User: The target is a transglycosylase SLT domain-containing protein from Acetobacteraceae: MKIANDYGLDVGQLKHVIITPALKSLGLDGEAAVNLVTGTALAESHARYVQQINGPALGLWQMEPATHKDIWQNYLHYKPDLVAKLTFIMNGQERESQLMHNLAYGAALCRILYLRSKEPLPDAKDAVALSAYHKQVYNTQLGKANPQTNIPHFAAAIAA

The starting design is a 77-residue minibinder: PSKEEIEKLKEILEEMEEASEKGDQKEVVRLARIFSSRNGILWFAATLEEFLEETPDSDHFMKFFIRVAKVYIKRLE

Where do they meet?

Expert: The binder's third and fourth helices lie against a mostly helical surface. There the target offers nonpolar side chains, including Trp72, Pro80, Val83, Ala84 and Phe88, alongside polar and charged ones such as Lys69, Gln73, His77 and Arg95. All structures and outcomes here are computed predictions about the interface, not measurements.

User: Could histidine in place of the binder's Phe64 cost it some grip on the target?

Expert: Yes, the predicted grip loosens. Phe64, on the fourth helix, rests against the target's Leu76, His77, Pro80 and Val83. Smaller, more polar histidine probably suits this largely nonpolar patch less well, though the variant cannot be placed reliably. The starting design remains the current lead.

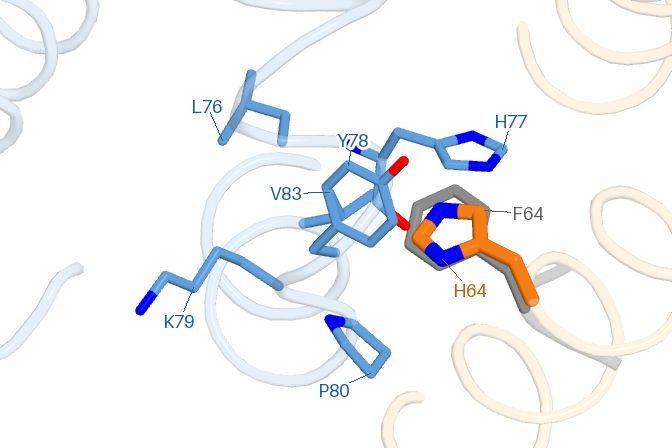
Histidine (orange) in place of Phe64 (gray), with target residues in blue, including Leu76, His77, Pro80 and Val83. Dashes in these pictures mark polar contacts in a single prediction; the description keeps to bonds found in a majority of the models.

User: What is the net effect of aspartate in place of Gly40 and methionine in place of Glu50?

Expert: A predicted net loss in binding. Gly40, in a binder loop, only grazes the target's Gly92, while Glu50 hydrogen-bonds to target Gln73 and forms a salt bridge with Arg95. Methionine can make neither of those polar links, but the new arrangement is uncertain, and this trial cannot separate the replacements.

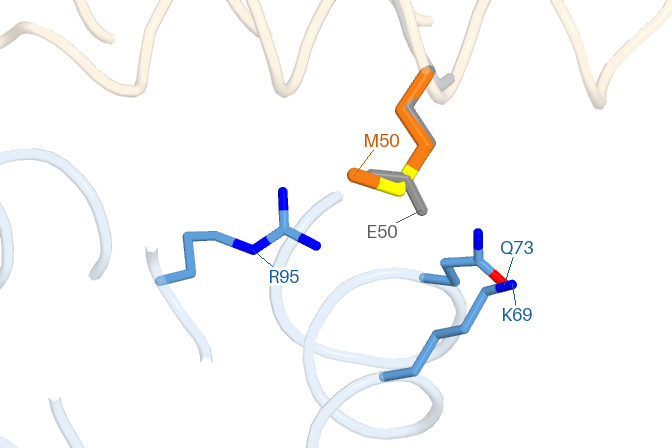
Methionine in place of Glu50, overlaid on the earlier pose beside target Lys69, Gln73 and Arg95.

User: Would serine in place of Thr47 and aspartate in place of Val68 make the design bind any differently?

Expert: Yes, more weakly, by prediction. Thr47 touches and hydrogen-bonds to the target's Arg95, and Val68 sits against its Pro80, Val83 and Ala84. Burying a charge among those nonpolar groups could be costly, but there is no dependable model of the complex, and either replacement may contribute.

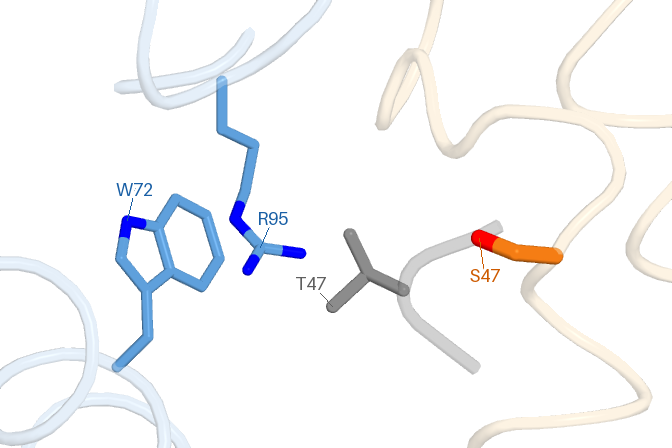
Serine in place of Thr47, overlaid on the earlier pose beside target Trp72 and Arg95.

User: Is methionine in place of Arg75 harmful or helpful?

Expert: Very helpful, the predictions suggest. Near the end of the fourth helix, Arg75 lies against the target's Lys85 and Phe88. Methionine keeps both contacts and adds Ala84, while binder Leu42 comes to rest on target Gly92. A flexible, nonpolar chain plausibly suits the phenyl ring and avoids putting positive charge beside a lysine. This variant becomes the current lead.

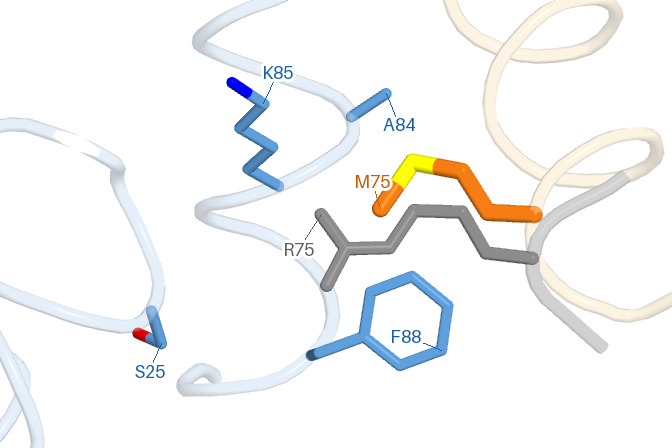
Methionine in place of Arg75, near target Ala84, Lys85 and Phe88.

User: How is the favourability of binding affected by aspartate in place of Thr47 and asparagine in place of Phe64?

Expert: It is computed to fall sharply, and no trustworthy pose emerges. Asparagine removes the ring that covers the target's Pro80 and Val83, while aspartate puts a charge where threonine meets target Arg95. Losing nonpolar surface is a likely factor, though neither replacement is tested alone.

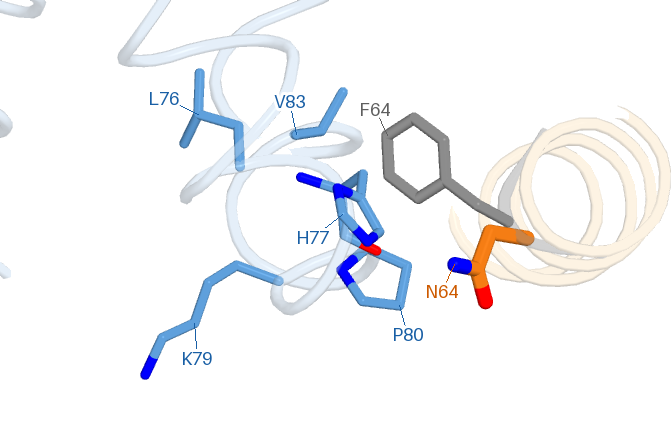
Asparagine in place of Phe64, overlaid on the earlier pose beside target Leu76, His77, Pro80 and Val83.

User: Could valine in place of Phe64 cost the binder some grip?

Expert: Yes, the modelled grip loosens greatly, leaving the binder's placement unresolved. Valine is nonpolar but short, so it probably cannot span the target patch from Leu76 to Val83 as phenylalanine does. Its branching near the backbone also tends to disfavour helices.

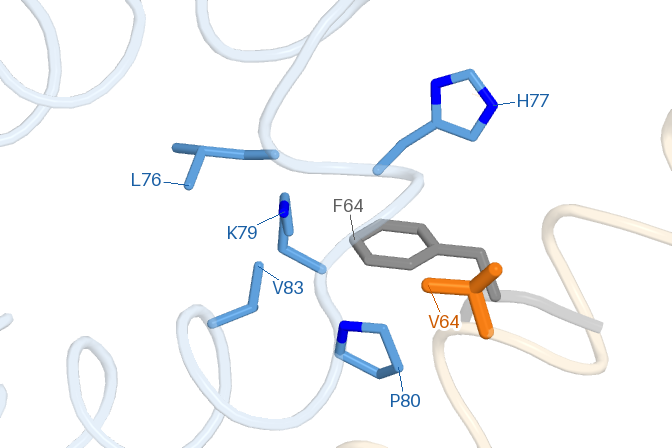
Valine in place of Phe64, near target Leu76, His77, Pro80 and Val83.

User: What is the net effect of leucine in place of His60?

Expert: Essentially none is predicted. In the current lead, His60 of the fourth helix touches and hydrogen-bonds to the target's His77. Leucine keeps only the packing, and the salt bridge from binder Arg67 to target Asp81 also disappears. Neither polar link seems essential here, and the lead keeps histidine.

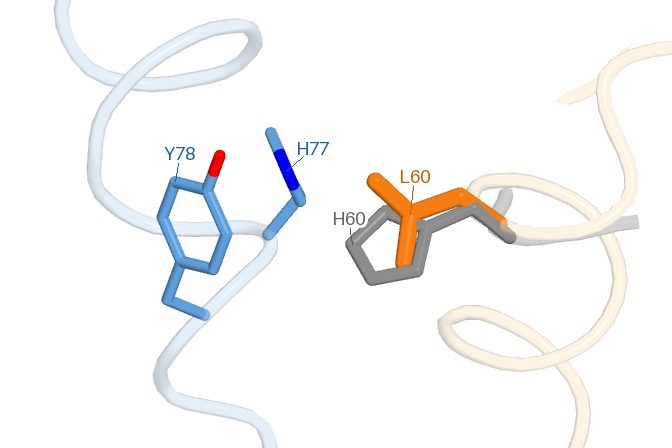
Leucine in place of His60, near target His77 and Tyr78.

User: Would glutamine in place of Glu54 make the design bind any differently?

Expert: Yes, it is expected to bind far more weakly. Glu54, on the third helix, makes a salt bridge with the target's Lys69 and a hydrogen bond to its Gln73. Glutamine has a similar shape without the charge, but with no reliable structure for the variant, the cause remains open.

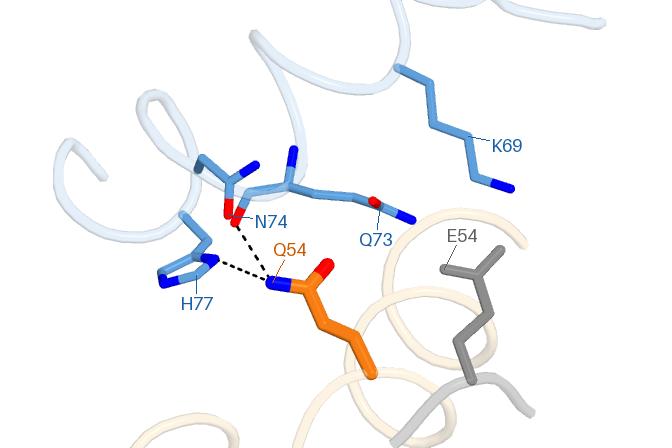
Glutamine in place of Glu54, near target Lys69, Gln73, Asn74 and His77.

User: Is glutamine in place of Glu50 harmful or helpful?

Expert: Very harmful, according to the predictions. The salt bridge with target Arg95 gives way to a hydrogen bond and packing. Binder Ile41 also loses target Thr87, and binder Trp43 loses target Trp72 and Gln93. The charge pair may help seat this whole stretch of the binder.

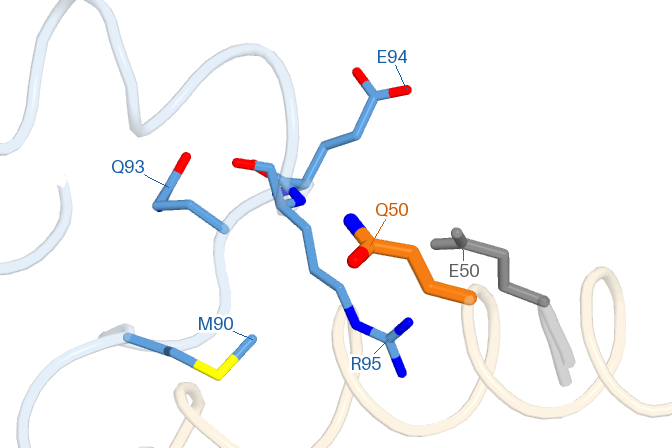
Glutamine in place of Glu50, with the old binder overlaid on the new pose, near target Met90, Gln93, Glu94 and Arg95.

User: How is the favourability of binding affected by leucine in place of Phe44 and tryptophan in place of Phe64?

Expert: It is predicted to rise. Phe44 has no steady target contact, and leucine only brushes the target's Val83 and Thr87. Trp64 still covers target His77, Pro80 and Val83, and hydrogen-bonds to the backbone of target Leu76, which phenylalanine's ring cannot do. Binder Leu42 trades packing on target Gly92 for a backbone hydrogen bond, while binder Trp43 gains target Asn91 and Gly92 but loses Val83. A large ring bearing a donor may suit this patch, but the credit cannot be divided. Both replacements enter the current lead.

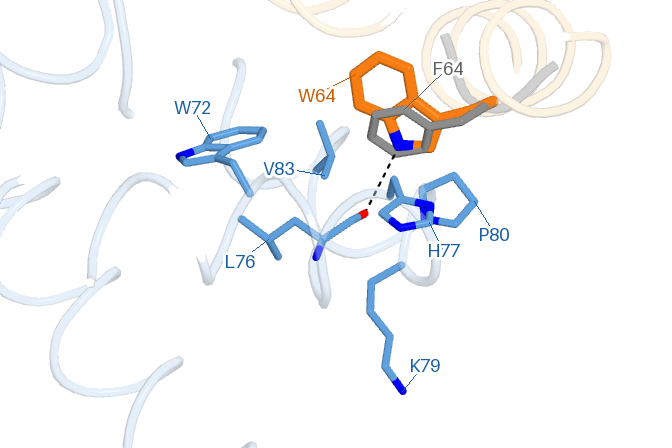
Tryptophan in place of Phe64, near target Leu76, His77, Pro80 and Val83.

User: Could asparagine in place of Phe51 cost the binder some grip?

Expert: Yes, the computed grip weakens. Phe51, on the third helix, presses against the target's Trp72 and Gln73, whereas asparagine scarcely reaches Gln73. Binder His60 also loses target His77, although Trp43 regains target Val83. A small polar side chain seems to fill this space poorly.

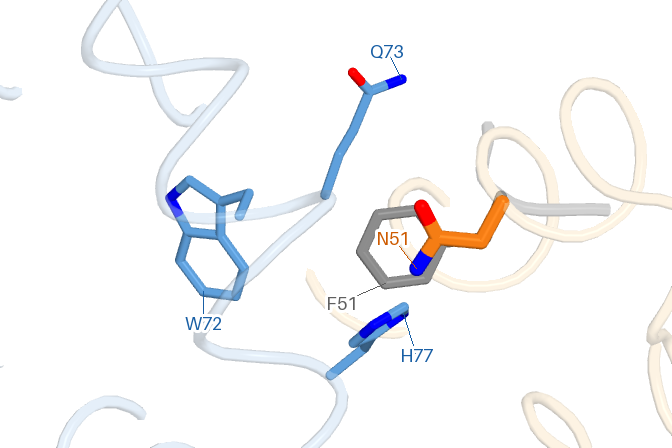
Asparagine in place of Phe51, near target Trp72, Gln73 and His77.

User: What is the net effect of tyrosine in place of the binder's Leu76?

Expert: No appreciable change in predicted binding, so the lead stands. Leucine rests on the target's Phe88, but tyrosine only skims it, and binder Tyr72 loses that contact too. Meanwhile, binder Gly40 gains a backbone hydrogen bond with target Gly92, and Trp43 reaches target Val83 and Leu86. These shifts may cancel out.

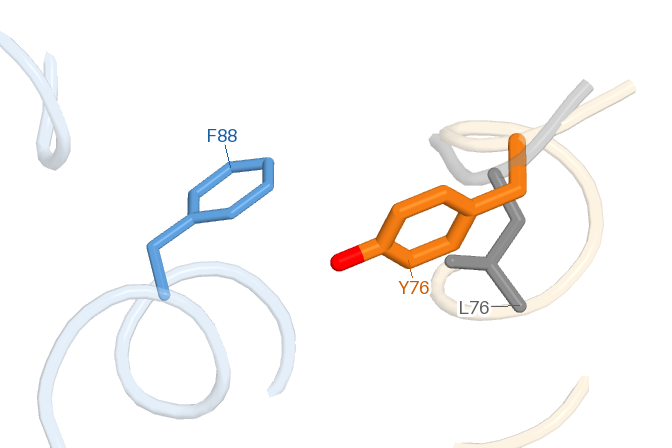
Tyrosine in place of binder Leu76, near target Phe88.

User: Would serine in place of Trp43 make the design bind any differently?

Expert: Yes, far more weakly in the model. From the third helix, Trp43 spreads across the target's Trp72, Thr87, Arg95 and the loop from Met90 to Gln93. Serine retains just the backbone hydrogen bond with Gly92 and contact with Gln93. Binder Leu44 settles onto target Thr87, but apparently cannot make up for the missing broad ring.

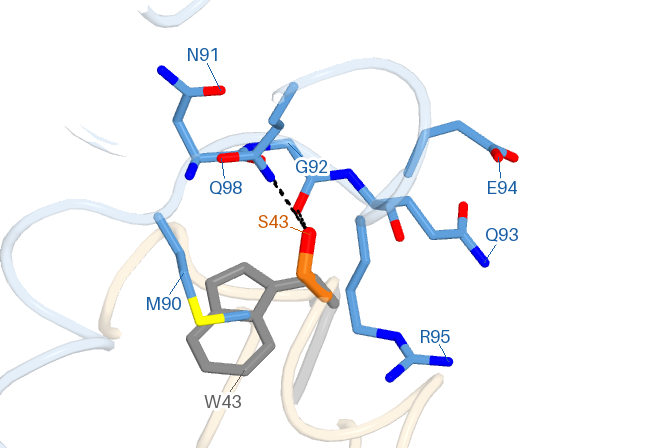
Serine in place of Trp43, near target Met90 through Arg95 and Gln98.

User: Is threonine in place of Phe61 harmful or helpful?

Expert: Helpful, by prediction. Phe61, on the fourth helix, leans on the target's His77. Threonine hydrogen-bonds to it instead, and binder Thr55 now touches it as well. Binder His60 loses a hydrogen bond to that histidine, and Thr47 loses packing against target Arg95. A small hydroxyl-bearing partner may suit the polar ring better here. The current lead takes on Thr61.

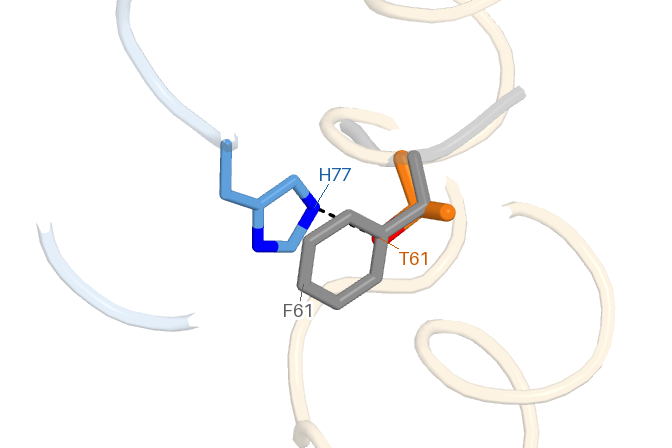
Threonine in place of Phe61, near target His77.

User: How is the favourability of binding affected by glutamine in place of the binder's Leu76?

Expert: It is essentially unaffected in the predictions. Glutamine lies against the target's Phe88 as leucine does, presumably using its methylene groups. This position near the chain's end seems tolerant, and leucine stays.

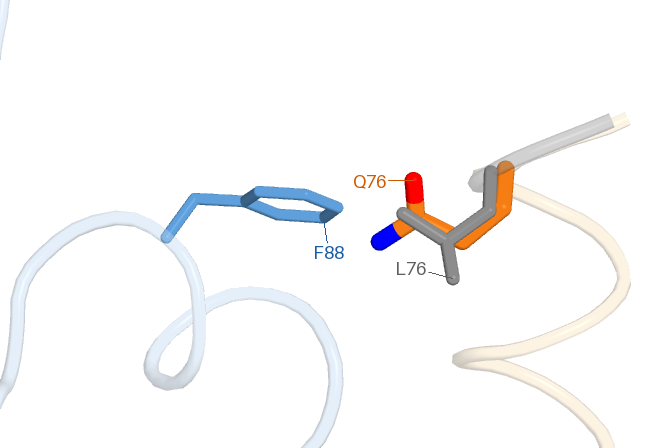
Glutamine in place of binder Leu76, near target Phe88.

User: Could valine in place of Thr47 cost the binder some grip?

Expert: No, the predicted grip stays about as before. Thr47 now touches the target's Trp72 and hydrogen-bonds to its Arg95. Similarly shaped valine packs against both, and binder Trp43 adds target Leu86. The hydroxyl appears dispensable, though the lead retains it.

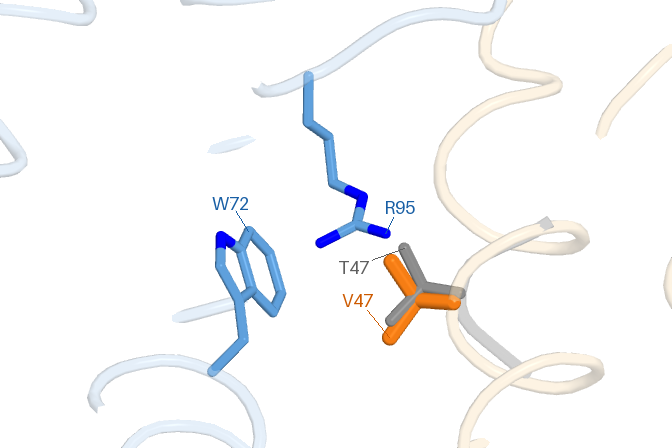
Valine in place of Thr47, near target Trp72 and Arg95.

User: What is the net effect of alanine in place of Glu54?

Expert: Practically none is predicted, and Glu54 stays. Alanine gives up the salt bridge with target Lys69 and the hydrogen bond to Gln73, which it hardly reaches. Lost charge alone therefore cannot readily explain glutamine's large setback. The lead differs between the two trials, but the contacts do not account for the contrast.

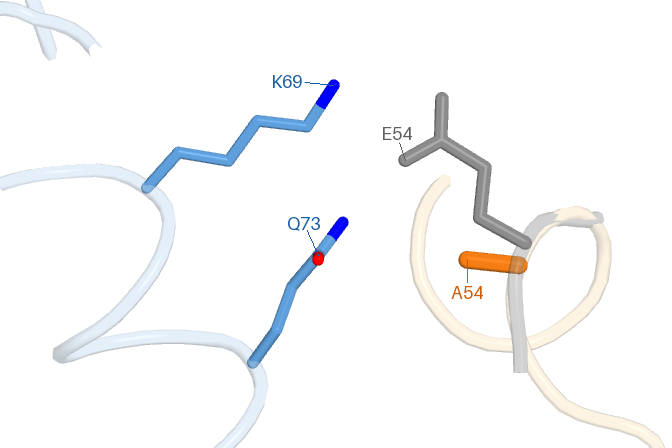
Alanine in place of Glu54, near target Lys69 and Gln73.

User: Would leucine in place of Phe51 make the design bind any differently?

Expert: No, modelled binding is much the same, so the lead is unchanged. Leucine keeps the target's Gln73 and His77 but loses Trp72. Binder Thr55 loses target His77, while Trp43 and Thr47 gain packing against target Leu86 and Arg95, respectively. Given asparagine's result, nonpolar bulk seems to matter more than aromaticity.

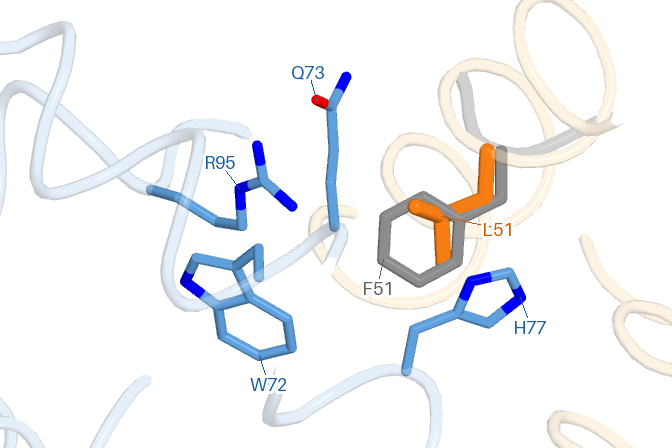
Leucine in place of Phe51, near target Trp72, Gln73, His77 and Arg95.

User: Which design ranks highest overall?

Expert: The one carrying Leu44, Thr61, Trp64 and Met75, predicted to bind far better than the start: PSKEEIEKLKEILEEMEEASEKGDQKEVVRLARIFSSRNGILWLAATLEEFLEETPDSDHTMKWFIRVAKVYIKMLE

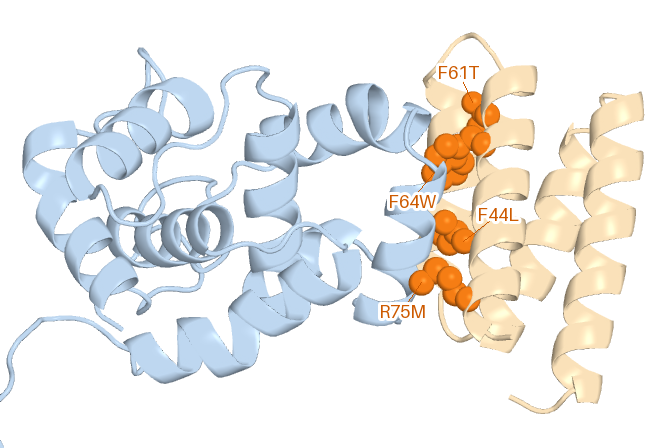
The whole complex, with the target pale blue, the binder pale orange and side chains that differ from the start as orange spheres.

User: What does this target want from a binder?

Expert: The predictions favour two large aromatic anchors: Trp43 against the target loop around Gly92, and position 64 against the target's Pro80 and Val83, where tryptophan does best when accompanied by binder Leu44. They also favour nonpolar methionine at 75 beside target Lys85 and Phe88, negatively charged glutamate at 50 facing target Arg95, hydrogen-bonding threonine at 61 beside target His77, and a sizeable nonpolar residue at 51.

Binder positions 47, 60 and 76 tolerate the single replacements tried, while 54 accepts alanine in one setting but not glutamine in another. The predictions argue against shrinking either anchor, neutralising Glu50 or making position 51 small and polar, and, less certainly, against putting a charge at Val68.